Side-chain substitutions in a minibinder against a nuclear transport factor 2 family protein

A tryptophan in a loop is the most distinctive residue of the site considered here, on a nuclear transport factor 2 family protein from the Terrabacteria group. The binder is a helical minibinder of 63 residues. Every structure and outcome below reflects how a prediction model sees the interface, and none is a laboratory measurement.

Target sequence: MTTEQAMKAALQHYIDGFNAGDAEAILSLFAEHATLEDPVGGPVREGRQAISEFCQRATASGAKLTLVAPITGSHSNAAAMAFIADTVRNGKRVNIQAIDVMTFDDSGKIASMRAYWGPEDLKIL

Starting binder: MKKFTEEEKEKLEEALKPYFSPEFAEELIAMADEAGGDAEEILKDLDKFPSPFRAAVIVLTNN

Co-folded model of the target and the binder:
Amino acid sequence: MTTEQAMKAALQHYIDGFNAGDAEAILSLFAEHATLEDPVGGPVREGRQAISEFCQRATASGAKLTLVAPITGSHSNAAAMAFIADTVRNGKRVNIQAIDVMTFDDSGKIASMRAYWGPEDLKIL
Amino acid sequence: MKKFTEEEKEKLEEALKPYFSPEFAEELIAMADEAGGDAEEILKDLDKFPSPFRAAVIVLTNN
Repeated sequence: MTTEQAMKAALQHYIDGFNAGDAEAILSLFAEHATLEDPVGGPVREGRQAISEFCQRATASGAKLTLVAPITGSHSNAAAMAFIADTVRNGKRVNIQAIDVMTFDDSGKIASMRAYWGPEDLKIL
Repeated sequence: MKKFTEEEKEKLEEALKPYFSPEFAEELIAMADEAGGDAEEILKDLDKFPSPFRAAVIVLTNN
């Protein structure tokens, strides 16, 4: 069983790794057979190779993730974070408000990640 | 304002399959169409296999 403190630290490490452009740091947080659904309702990525490809492309995107509230735990093996992903493309500033929910296995690795965001959460500024 | 042709919509839907459900892809394409997006430029940039967030950004900022 992983602790609430350990789960919150893992989500903070995800944010820090993303903002540092460090795909290996993010990948190391995931269990070998983890699932990743980003956005929720899209294709589910499963396993080390698919998640590695996601991590490499996501950290290369140039987006910066900023928490909008403290990371939230649960009464189970799950934690969640609300954040804004912010980027500039073609002279346009774009952000998205998203919520990631992670579950954890007994070793403290992410067993599943589900990222909630829809078309109305994307803003062109 | 020029609208996407049916052929352009079909190509965009196929290109967005790796990232999104068909329903969500259709919503993104409709937003891009309303904004006057350039389907050929969107398709060109999607060929770089972006992250899901970056793919949505590409669709909405190529106008």

That tryptophan, target W117, meets binder F20 and F24. The binder's fourth helix lies along target strand residues including T87, R89, V94 and L122, while the loop before it rests against target R57. Binder D45 forms a salt bridge with target R89. Substitutions are always in the binder, and each mutant is built from and compared with the incumbent, the best design up to that point.

Under M31R, interaction with the target is predicted to be favoured. The methionine, in the second helix, makes no lasting contact, whereas arginine donates hydrogen bonds to the backbone of target P119 and L122. Backbone carbonyls are natural partners for a positively charged donor, which may explain the gain. Although binder R54 loses its hydrogen bond to the backbone of target S61, this mutant becomes the incumbent.

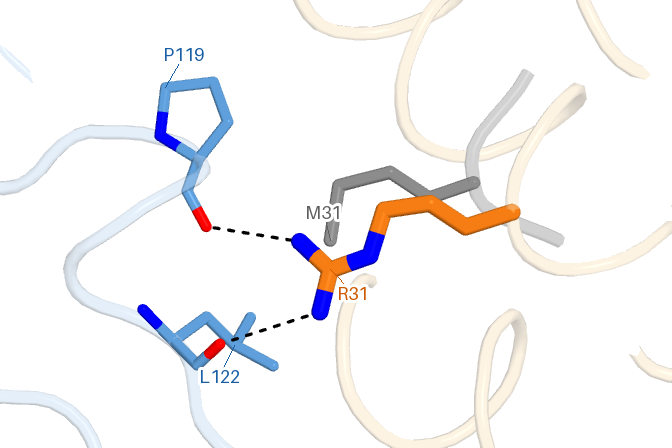
M31R beside target P119 and L122, with the old side chain gray, the new one orange and target residues blue. Only one of the repeated predictions is pictured each time, with dashes for its possible hydrogen bonds; the text goes by what most predictions agree on, which may be fewer bonds.

Computationally, the binder carrying Y19W, R31L, P50N and I58M compares very unfavourably with the incumbent. The model cannot place it reliably, so its contacts are unknown. Y19 and P50 are loop residues that only graze the target, and I58 lies against target R89. Leucine cannot supply the side-chain hydrogen bonds of R31, but the loss cannot be assigned to any one substitution.

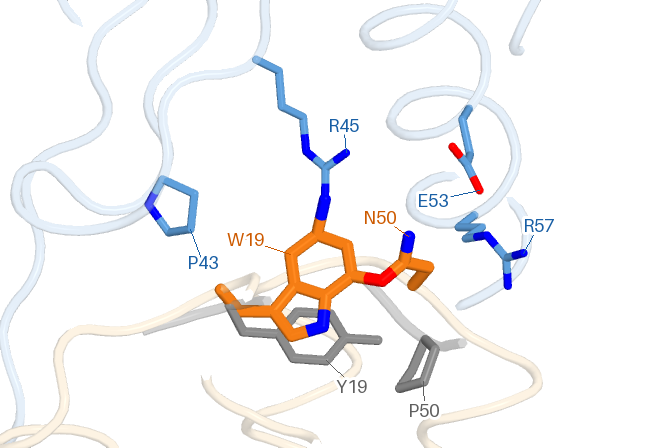
Y19W and P50N with target P43, R45, E53 and R57.

For the mutant combining F20W, F53R, I58M and N62Q, the modelled interface binds far worse. No dependable arrangement emerges. In the incumbent, binder F20 contacts target P39 and W117, and binder F53 sits among target A63, A85, T87, N95 and I96. Putting a charge into that largely nonpolar setting could be costly, although the other substitutions may contribute.

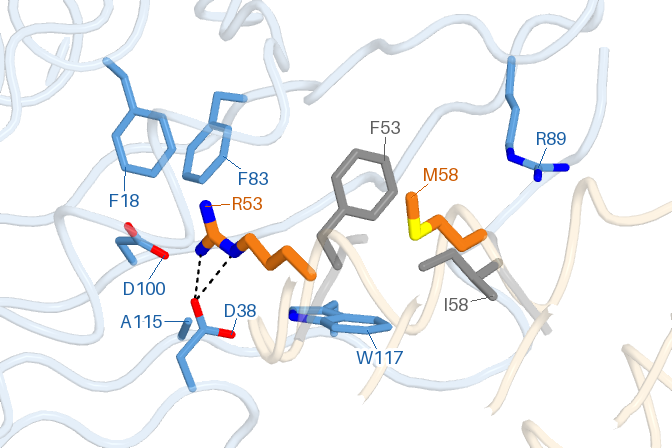
F53R and I58M with target F18, D38, F83, R89, D100, A115 and W117.

Mutant R31D behaves in prediction as a severely compromised binder. Its position on the target becomes uncertain. Aspartate is short and negatively charged, and cannot donate hydrogen bonds to the backbone of target P119 and L122. Since the original methionine is tolerated without such bonds, the acid is probably unfavourable in itself.

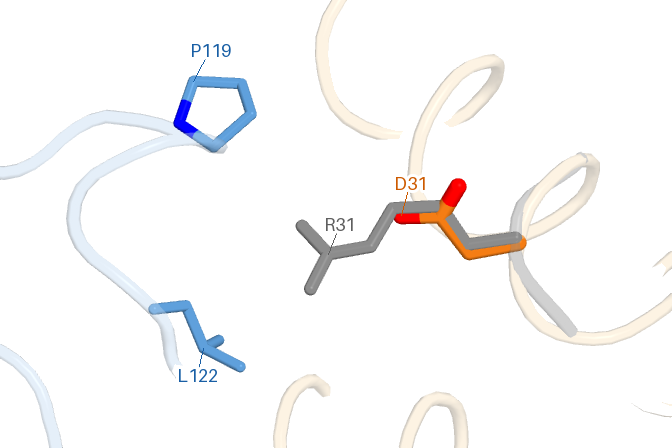
R31D laid onto the earlier design's pose, beside target P119 and L122.

With K17Y, F24W, R31M and F53V, predicted binding comes out much weaker than for the incumbent. The complex is too uncertain to interpret. Reverting position 31 gives up the earlier gain, but the starting design docks with methionine there, so the other substitutions probably matter too. These include a larger ring at position 24, which faces target W117, G118 and P119, and a β-branched residue at position 53.

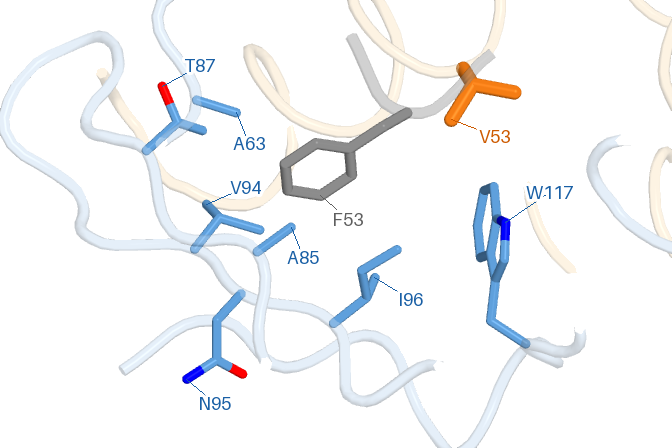
F53V laid onto the earlier design's pose, among target A63, A85, T87, V94, N95, I96 and W117.

R31K moves predicted binding essentially nowhere. Lysine does not maintain the hydrogen bonds to target P119 and L122, while binder I58 gains a backbone hydrogen bond to target R89. Arginine's particular bonds therefore seem dispensable. Taken with methionine and aspartate, this suggests that positive charge is what suits position 31, and the arginine stays.

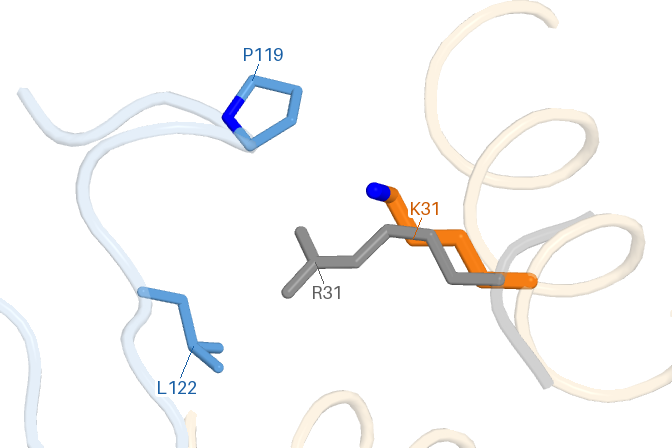
R31K beside target P119 and L122.

Under E27G and D45E, the computed interaction is about unchanged. Glycine gives up the contact between position 27 and target P119, while the longer acid at position 45, in the third helix, preserves the salt bridge with target R89. Binder F53 also picks up target V94. Either acid appears able to serve the bridge, and neither substitution is kept.

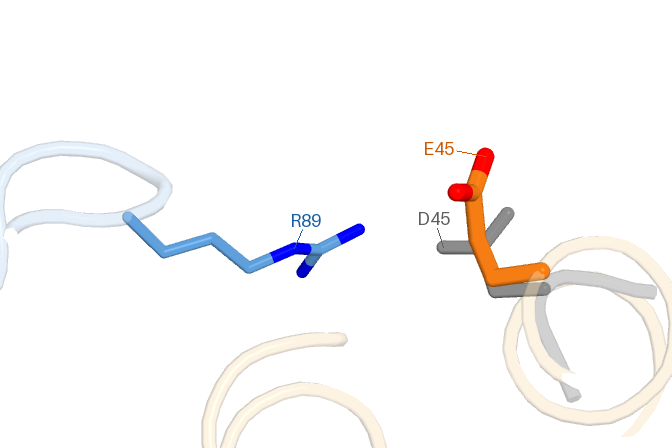
D45E beside target R89.

In the computation, the binder carrying P50H compares favourably with the incumbent. Histidine, like proline, only brushes target R57, so the local contact does not explain the gain. Elsewhere, binder P18 makes a backbone hydrogen bond to target R45, binder F53 reaches target V94, and binder R54 regains its bond to target S61. Replacing proline may let the loop seat the binder differently. P50H is carried forward.

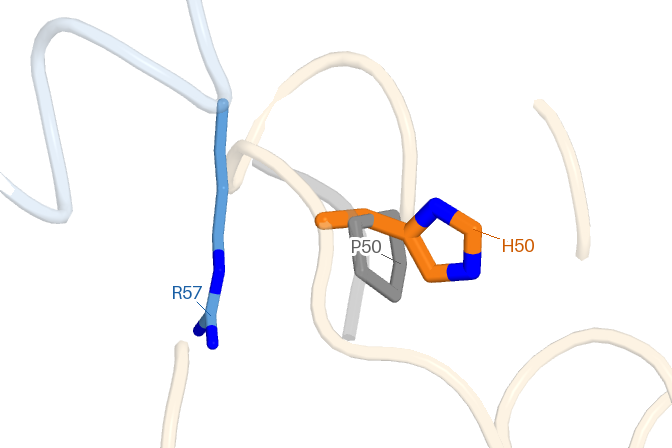
P50H beside target R57.

For the mutant with F20L, R31D, R54Y and I58V, the interface is expected to bind far worse. The model finds no trustworthy placement. R31D is already very damaging alone and could account for the result. Little can thus be learned about trimming binder F20 and I58, or about removing the charge of binder R54 near target R89.

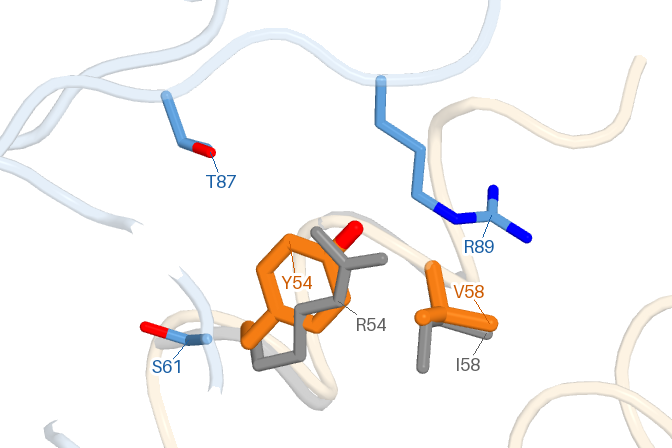
R54Y and I58V with target S61, T87 and R89.

Mutant P52M is predicted to be a greatly compromised binder. Proline, at the start of the fourth helix, rests against target F54, and with methionine the docking is no longer well defined. Both side chains are nonpolar, so the need is probably for proline's compact shape or its restraint on the backbone.

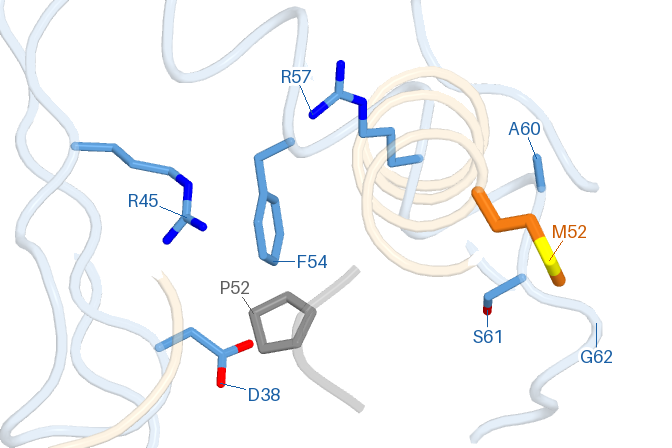
P52M laid onto the earlier design's pose, with target D38, R45, F54, R57, A60, S61 and G62.

With E27A, modelled binding comes out about equal to the incumbent's. Alanine still touches target P119, although the hydrogen bonds from binder P18 and R54 to the target disappear. As the glycine mutant also suggests, the glutamate at this second-helix position seems to add little. The incumbent is retained.

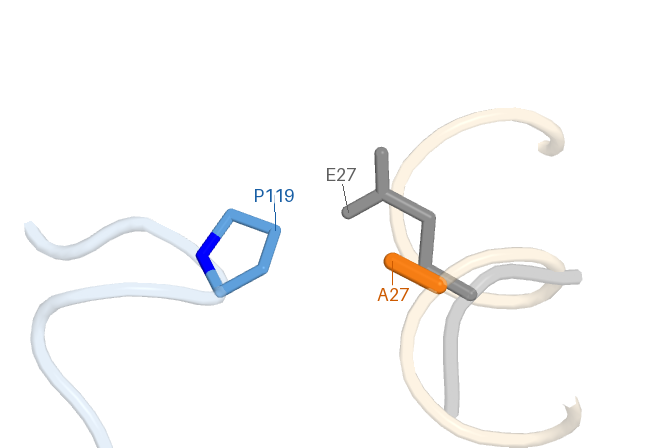
E27A beside target P119.

L28Q pushes predicted binding sharply downward. The leucine, in the second helix, has only marginal contact with target L122, yet the glutamine mutant cannot be positioned with confidence. So small a contact hardly explains the loss. Leucine may instead support the binder's own hydrophobic core, where an amide would fit poorly.

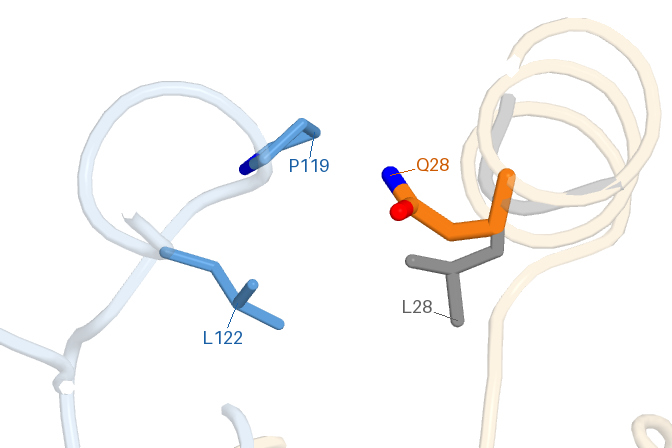
L28Q laid onto the earlier design's pose, near target P119 and L122.

Under A56N and T61K, interaction is predicted to be strongly disfavoured. No reliable complex is obtained. Binder A56 lies just within reach of target L122, while binder T61 hydrogen bonds to target R89 and, through the backbone, N90, and rests against K92. Asparagine could crowd the first position, and lysine at the second could be repelled by its basic neighbours. The two effects cannot be separated.

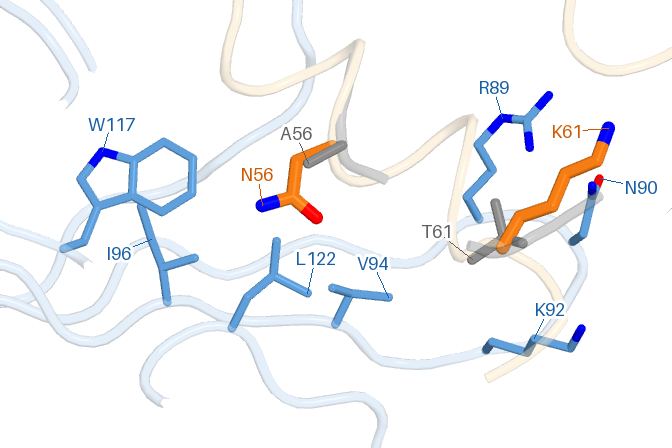
T61K and A56N laid onto the earlier design's pose, with target R89, N90, K92, V94, I96, W117 and L122.

Computationally, the binder carrying S51W and P52F fares much worse than the incumbent. Its binding mode is unresolved. Two small residues, lying against target A58 and F54 respectively, give way to bulky aromatics. The result agrees with P52M in suggesting little room at the start of this helix, but does not test the tryptophan separately.

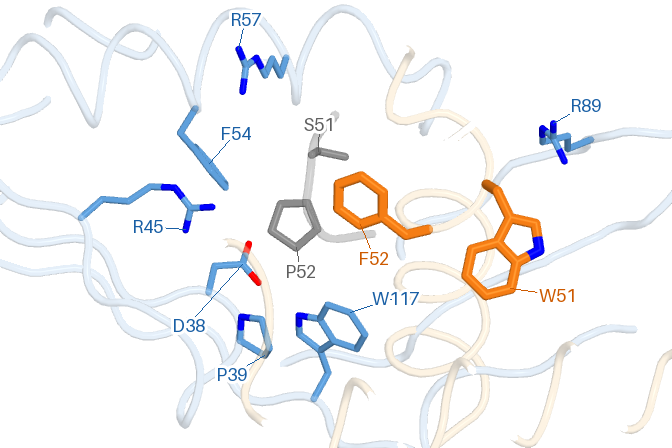
P52F and S51W with target D38, P39, R45, F54, R57, R89 and W117.

For the mutant with E27R and R54G, the modelled interface binds far better. Arginine at position 27 keeps the contact with target P119 and adds a salt bridge to target E120. Glycine at position 54 forfeits the hydrogen bond to target S61 but removes a positive charge from beside target R89. Binder A56 now meets target W117, while binder L60 loses contact with target I124. Both substitutions plausibly improve charge complementarity, though neither is tested alone, and both enter the incumbent.

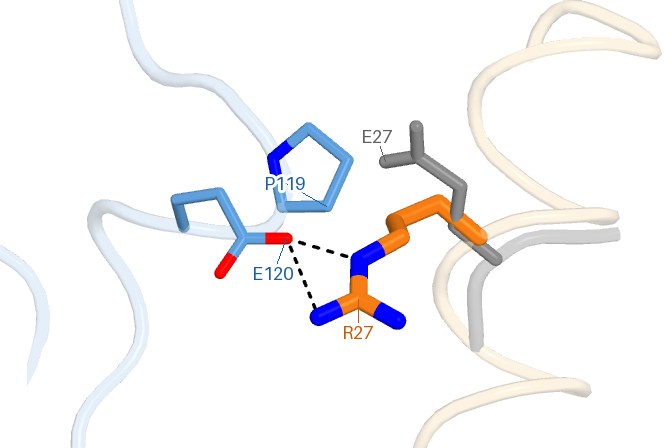
E27R beside target P119 and E120.

Mutant T61Q behaves as a much poorer binder in the model. The threonine's contacts with target R89, N90 and K92 give way to an undetermined arrangement. Glutamine is uncharged, so repulsion cannot be the common explanation for this mutant and the one containing T61K. A short side chain probably fits best at this end of the fourth helix.

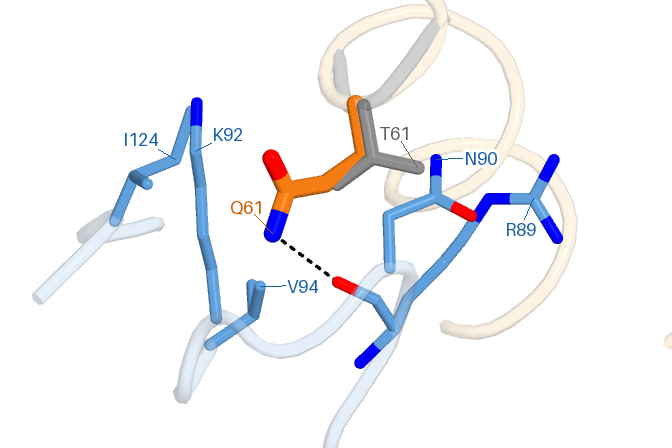
T61Q with target R89, N90, K92, V94 and I124.

With F24M, F49I, P52T and I58D, binding is computed to be far weaker than for the incumbent. The new contacts cannot be read with confidence. The substitutions remove aromatic rings from beside target W117 and R57, along with the proline facing target F54. Aspartate might in principle pair with target R89, but any such benefit is invisible in this combination.

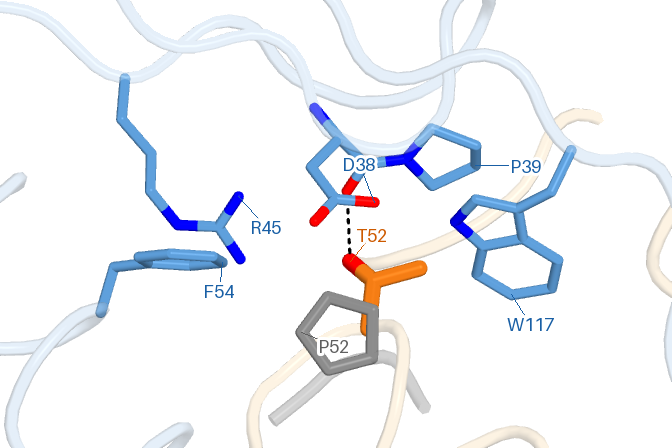
P52T with target D38, P39, R45, F54 and W117.

Y19M drives predicted binding steeply downward. This mutant does keep a defined placement, with methionine lightly touching target D38, P39 and P43 as tyrosine does, and also reaching target R45. These contacts do not explain the decline. The tyrosine may help to shape the loop that presents binder F20.

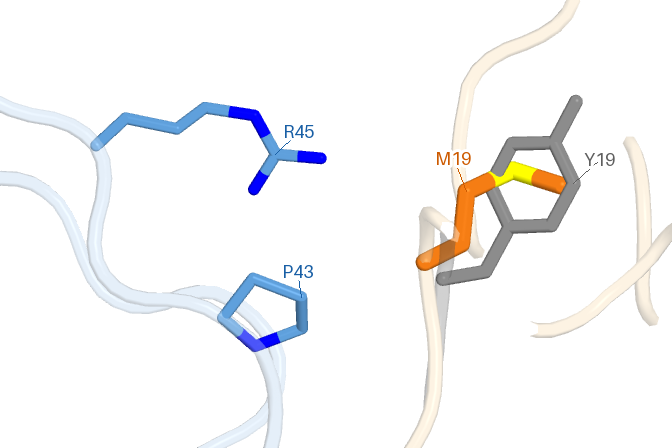
Y19M near target P43 and R45.

Under E23A, E41S, F53A and L60I, interaction is predicted to be favoured. Positions 23 and 41 make no persistent target contact before or after. Alanine at position 53 gives up the phenylalanine's broad contact with target A63, A85, T87 and V94 to I96, and touches W117 instead. Isoleucine at position 60 retains target L122 and adds I124. Binder T61 loses its hydrogen bond to target R89 and gains a backbone one to K92. The helix may seat better without the large ring, but credit belongs to the set, which is kept.

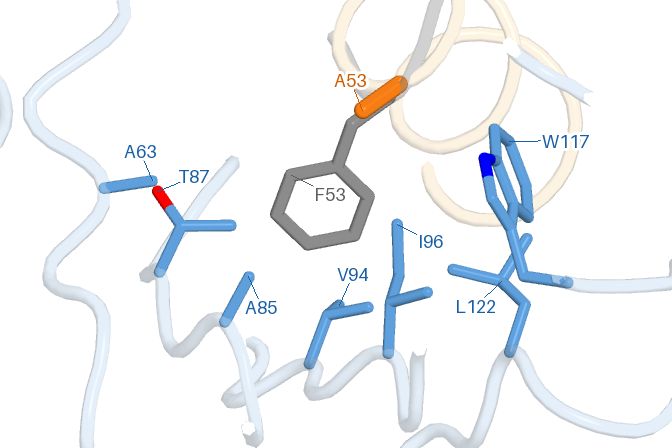
F53A among target A63, A85, T87, V94, I96, W117 and L122.

This mutant is the best design overall, with a confidently modelled interface and predicted binding far better than the start. It carries E23A, E27R, M31R, E41S, P50H, F53A, R54G and L60I.

Final binder: MKKFTEEEKEKLEEALKPYFSPAFAERLIARADEAGGDAESILKDLDKFHSPAGAAVIVITNN

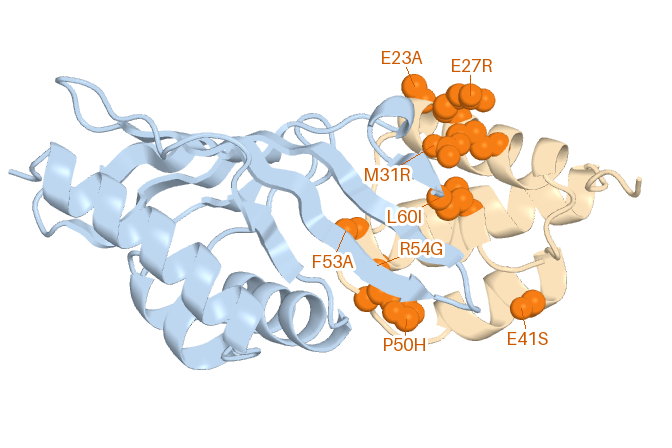
The whole final complex, with the target pale blue, the binder pale orange and side chains that differ from the start as orange spheres.

The predictions favour a binder that covers target W117 and P39 with nonpolar side chains, here F20 and F24, with small alanines at positions 53 and 56 also meeting the tryptophan. Aliphatic residues at binder positions 57, 58 and 60 lie along the target strands. Near target P119, E120 and L122 the preference is for positive charge, supplied by arginine at position 27 and arginine or lysine at 31. Target R89 is served by an acid at binder position 45 and a hydrogen bond from binder N62, and probably by the absence of a positive charge at position 54.

The predictions also favour keeping proline at binder position 52 and threonine at 61, with histidine preferred to proline at 50. Binder Y19 and L28 are worth preserving despite their slight contact with the target. The changes to avoid are an acid at position 31, longer side chains at 52 or 61, a polar residue at 28 and loss of the tyrosine at 19.